# A nanobody against a helix-and-loop site on a NifU-like domain

A surface that mixes hydrophobic side chains, charges and exposed backbone asks a binder to cover the greasy parts without leaving buried polar groups unpaired. This site on a NifU-like domain-containing protein from Microbispora poses that problem across helices and their adjoining loops. All structures and binding effects here are computed, not measured.

Target sequence: MTHDVAATGERIERLIAELTGEGARARAEELVREIVGLYGAGLERVMAIVTEAEVAGALRGLVEDPLVSGLLVLHDLHPLTTAERVRAALDGHPHGHGAELLSVEGGVVRLRLEGACGCPSSRKTVTESIERAIARVAPEVTRVDVESAVRDATPLLQIGRRPS

Starting nanobody: QVQLVESGGGMVQPGGSLRLSCAASGFTFRYLSMSWVRRAPGKGPEWVSTIGPGGGKTSYADSVKGRFTISRDNAKNTLYLQMNSLKPEDTALYYCTADLFGTDPDDIEGFDYWGQGTQVTVSS

Numbering is sequential along each chain and follows no antibody scheme. At the start, binder Y31 in CDR1 lies against target M47, T51 and P79, while CDR2 meets target T51, A53 and E54. In CDR3, binder L100 and F101 cover a patch around target L59, and binder Y113 reaches target E84. Each variant is compared with the working design, the best one so far.

## Around target E84 and T51

The first variant is L32Y/G54K. Binder L32 in CDR1 has no stable target contact, and G54 in CDR2 only grazes target E52 and E54. Predicted binding is much stronger, and this becomes the working design. The pose shifts, with Y32 hydrogen-bonding to target E84 and K54 resting against target T51 and E52. Tyrosine offers the carboxylate a donor that leucine lacks, and lysine puts a positive charge near acidic residues, but this variant cannot separate their contributions.

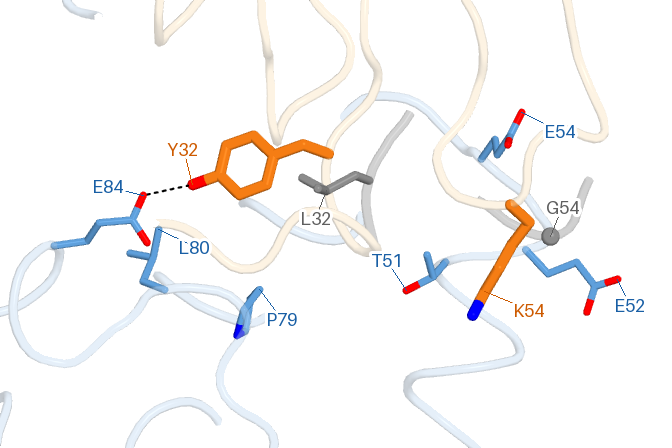
L32Y/G54K near target T51, E52, E54 and E84, with old side chains in gray, new ones in orange and target residues in blue. In every panel, a dashed line is a polar contact in that particular model; the text follows the consensus of the predictions, so the two can differ.

Y113Q replaces the CDR3 tyrosine that both leans on target E84 and hydrogen-bonds to it. The variant is predicted to bind far more weakly, and it has no reliable pose. Glutamine can also donate a hydrogen bond, so the ring's reach and rigidity probably matter.

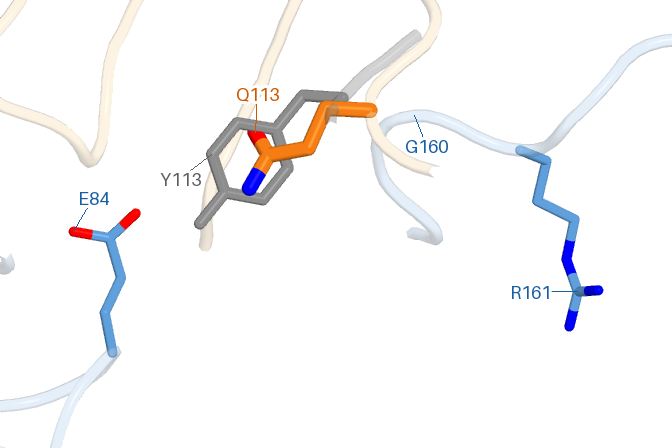
Y113Q beside target E84, G160 and R161.

Y31Q/P53S alters two loops. Binder Y31 contacts target M47, T51 and P79 and hydrogen-bonds to the backbone of target L77, while binder P53 sits against target T51 and E54. Predicted binding weakens sharply, and the nanobody cannot be placed with confidence. Both mutations remove nonpolar surface next to target T51, and either could be responsible.

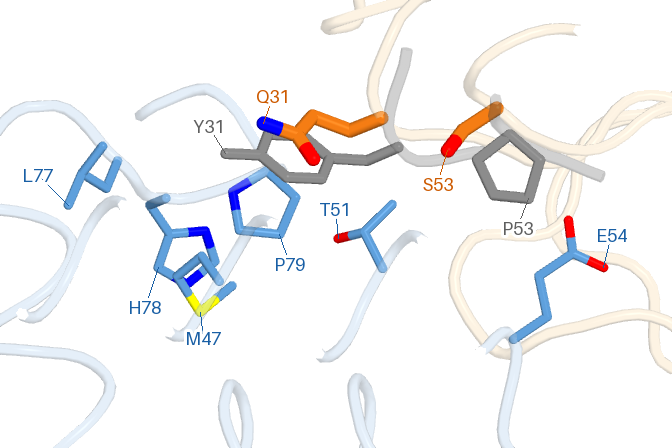
Y31Q/P53S with target M47, T51, E54, L77 and P79.

G26L/Y31L exchanges the same tyrosine for leucine and enlarges binder G26, which brushes target T81 and E84. Again predicted binding is much weaker, with no dependable pose. Leucine may be a poor substitute for an aromatic ring and its hydroxyl, though losing the glycine could also distort CDR1.

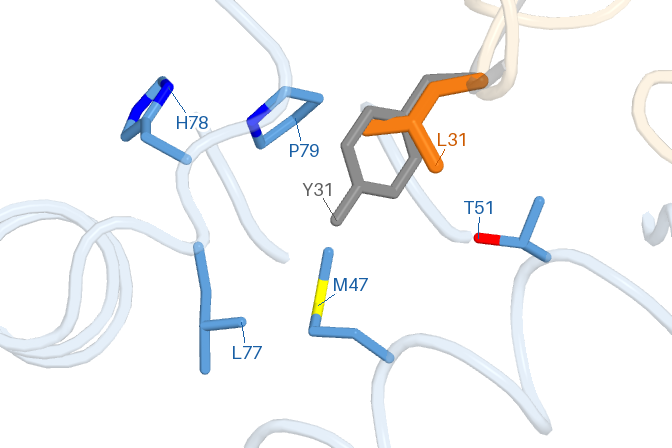
Y31L, with the variant laid onto the earlier design's pose, near target M47, T51, L77 and P79.

## The CDR2 edge

K57P removes a binder lysine that hydrogen-bonds to the backbone of target A53 and lies along target E54. Predicted binding is weaker. Proline keeps the E54 contact but has no donor for the hydrogen bond. Binder Y31 gains contact with target L59 but loses its bond to target L77, and binder P53 leaves target T51, so the cost may be spread beyond the mutated position.

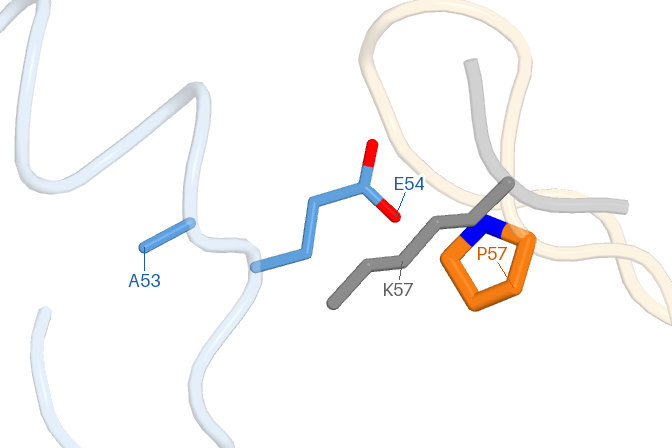
K57P next to target A53 and E54.

## The tyrosines of CDR1 and CDR3

Y32N shortens the binder side chain that hydrogen-bonds to target E84 from CDR1. The result is weaker predicted binding. N32 finds no lasting partner, although binder T28 picks up a hydrogen bond to the backbone of target P79. Neither leucine nor asparagine engages E84 from here, which suggests that the position needs both length and a polar tip.

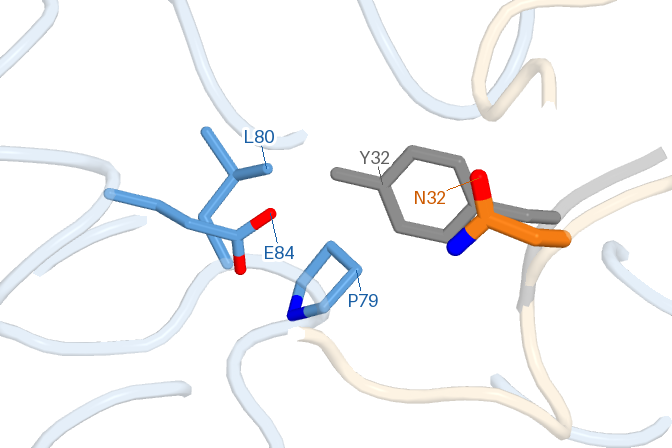
Y32N with target P79, L80 and E84.

Y31T changes only the binder tyrosine that spans target M47, T51, P79 and the L77 backbone. Predicted binding is far weaker, and no convincing pose emerges. This time the loss belongs to position 31 alone. Threonine keeps a hydroxyl, but its short, branched side chain probably cannot bridge the target's helix and loop.

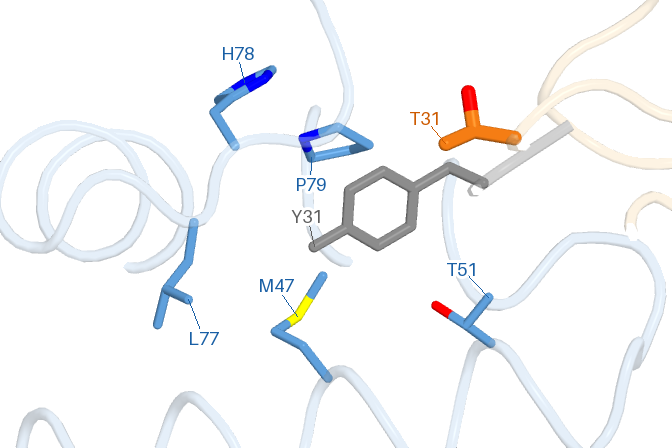
Y31T among target M47, T51, L77, H78 and P79.

G102M/Y113N pairs two CDR3 mutations, one at a glycine that skims target A56 and one at the tyrosine bonded to target E84. Much weaker binding is predicted, and the placement is uncertain. As with Y113Q, an amide may fail to replace the tyrosine, but crowding by methionine cannot be excluded.

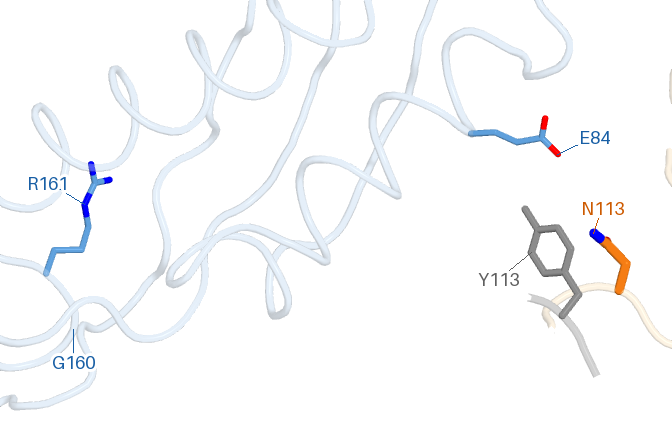
Y113N near target E84, G160 and R161.

## The target loop around P79

T28N changes a CDR1 threonine in only marginal contact with target P79 and T81. Predicted binding strengthens, and the mutation joins the working design. N28 hydrogen-bonds to the backbone of target H78 and P79 and nestles against P79. Its amide carries both a donor and an acceptor and extends farther than threonine's hydroxyl, which likely suits this exposed backbone.

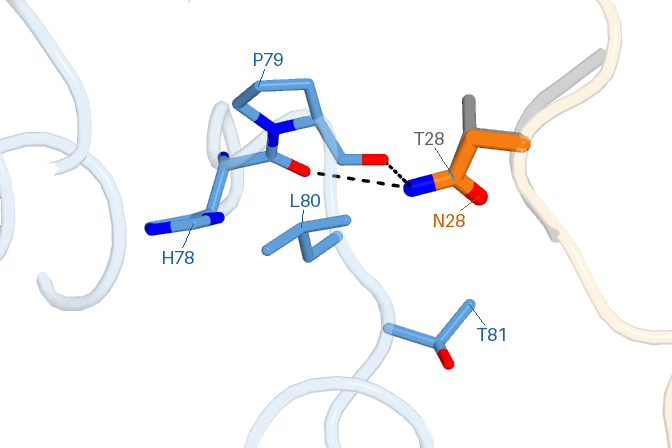
T28N beside target H78, P79, L80 and T81.

N28T/L100P takes that asparagine away from target H78 and P79 and replaces binder L100, which lies against target L59, P79 and L80. Predicted binding becomes far weaker, with no trustworthy pose. The previous working design holds its pose with T28, so the additional damage points to L100P. Proline probably both shortens the hydrophobic reach and constrains the CDR3 backbone.

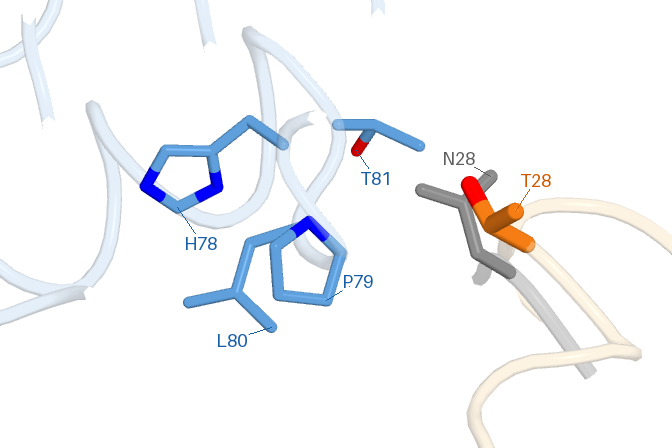
N28T with target H78, P79, L80 and T81.

N28L swaps the binder amide bonded to target H78 and P79 for a hydrocarbon of similar size. The prediction is much weaker binding. L28 still touches P79, but its side chain cannot make hydrogen bonds. The pose moves, bringing binder Y113 against target E84 and breaking the bond from binder K57 to target A53. Polar pairing, more than bulk, seems to be what position 28 supplies.

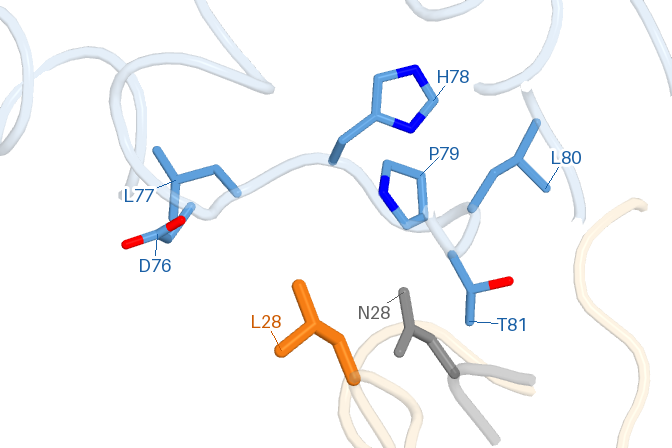
N28L along the target loop from D76 to T81.

## The helices bearing target T51 and R60

Y31N/K54G shrinks two binder residues. In the working design, Y31 touches target P79 and bonds to the backbone of target L77, while K54 rests on target E52. Predicted binding weakens greatly. N31 keeps only the P79 contact, G54 hardly reaches target E54, and binder N28 no longer lies against P79. Given Y31T, the missing tyrosine is the likelier cause, though it is not isolated here.

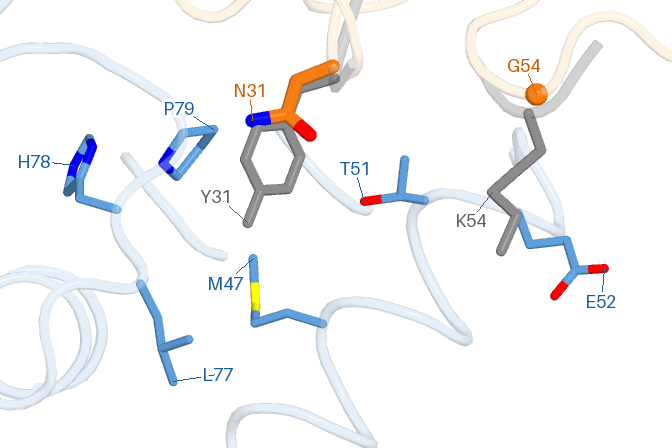
Y31N/K54G near target M47, T51, E52, L77 and P79.

K54G/F101D removes the same lysine from target E52 and puts an acid in place of binder F101, which covers target L59, R60 and V63. Binding is predicted to be stronger, and both mutations are carried forward. D101 contacts target G57 and R60 and forms a salt bridge with R60, as binder D112 now does too. Binder L100 trades target P79 and L80 for R60, and G54 has no stable contact. Pairing the arginine's charge plausibly outweighs the lost hydrophobic contact, although F101D is never tested alone.

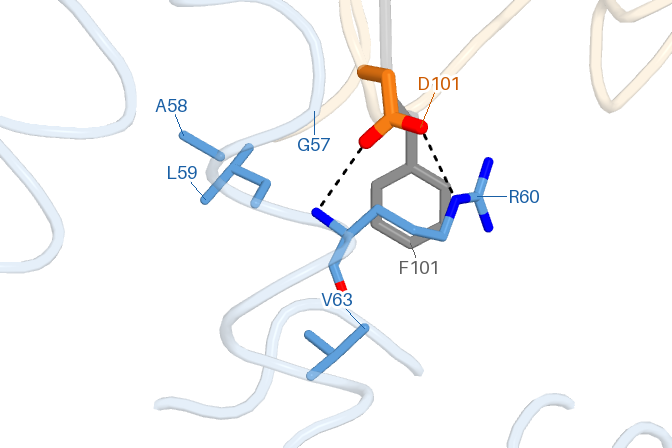
F101D with target G57, A58, L59, R60 and V63.

Y31L/L100P replaces binder Y31, now touching only target P79, and binder L100, now against target L59 and R60. Predicted binding is far weaker, and the pose is unresolved. Each mutation has already appeared in a poorly performing variant, so the lost ring and the constrained CDR3 may both contribute.

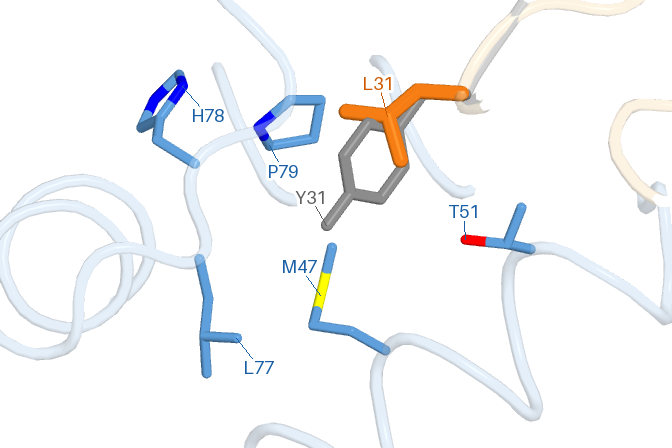
Y31L, overlaid on the earlier design's pose, with target M47, T51, L77 and P79.

Y31H/P53V changes the binder tyrosine on target P79 and the binder proline on target T51 and E54. This pair weakens predicted binding. H31 and V53 preserve those contacts, V53 adds a backbone hydrogen bond to E54, and binder L100 regains target L80. However, binder N28 loses its bond to target H78 and its close fit against P79, which may explain the decline. The loss is milder than in the other variants at position 31, perhaps because histidine keeps an aromatic ring, but the accompanying mutations differ.

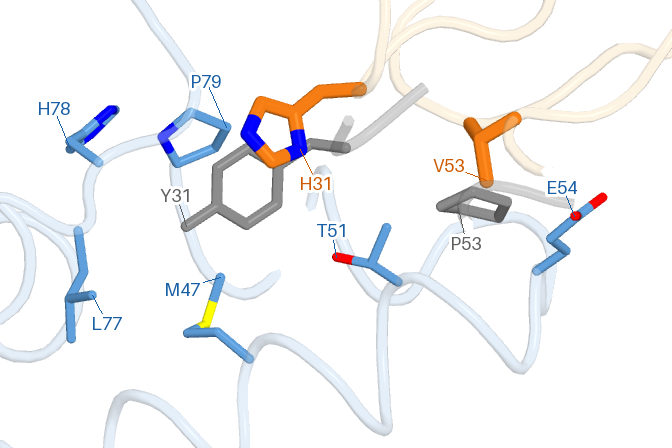
Y31H/P53V near target M47, T51, E54, H78 and P79.

## The whole interface

The best design overall is the working design reached with K54G/F101D. It differs from the start by T28N/L32Y/F101D, since position 54 is glycine again. Its predicted binding is much stronger than that of the starting nanobody, and the modelled interface is moderately confident.

Final nanobody: QVQLVESGGGMVQPGGSLRLSCAASGFNFRYYSMSWVRRAPGKGPEWVSTIGPGGGKTSYADSVKGRFTISRDNAKNTLYLQMNSLKPEDTALYYCTADLDGTDPDDIEGFDYWGQGTQVTVSS

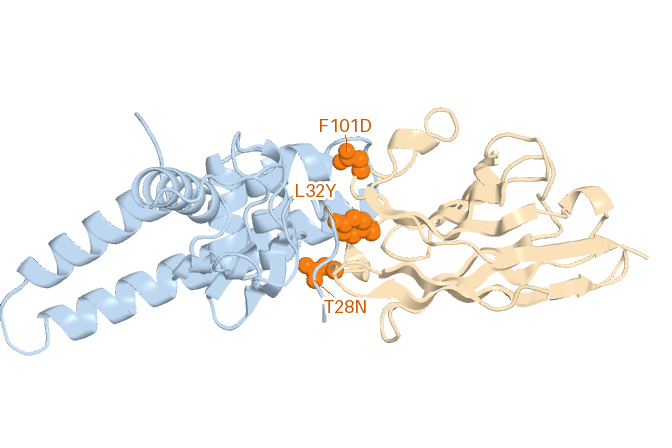
The final complex, with the target in pale blue, the binder in pale orange and side chains that differ from the start as orange spheres.

The predictions favor a binder that pairs this target's polar groups while keeping nonpolar contact beside them. In CDR1, that means asparagine at 28 for the backbone of target H78 and P79, tyrosine at 31 against target P79, and tyrosine at 32 to share target E84 with binder Y113. In CDR3, they favor leucine at 100 against target L59 and R60, with aspartates at 101 and 112 to meet the arginine's charge. In CDR2, lysine is preferred to proline at 57, and 54 can be glycine. Binder P53 is retained, though it is only ever changed together with Y31.

The predictions argue against smaller replacements for these tyrosines, leucine at binder position 28, and proline at 57 or 100. Hydrophobic bulk alone appears to be a poor guide here: where the target presents backbone or charge, the favored designs supply a polar partner long enough to reach it.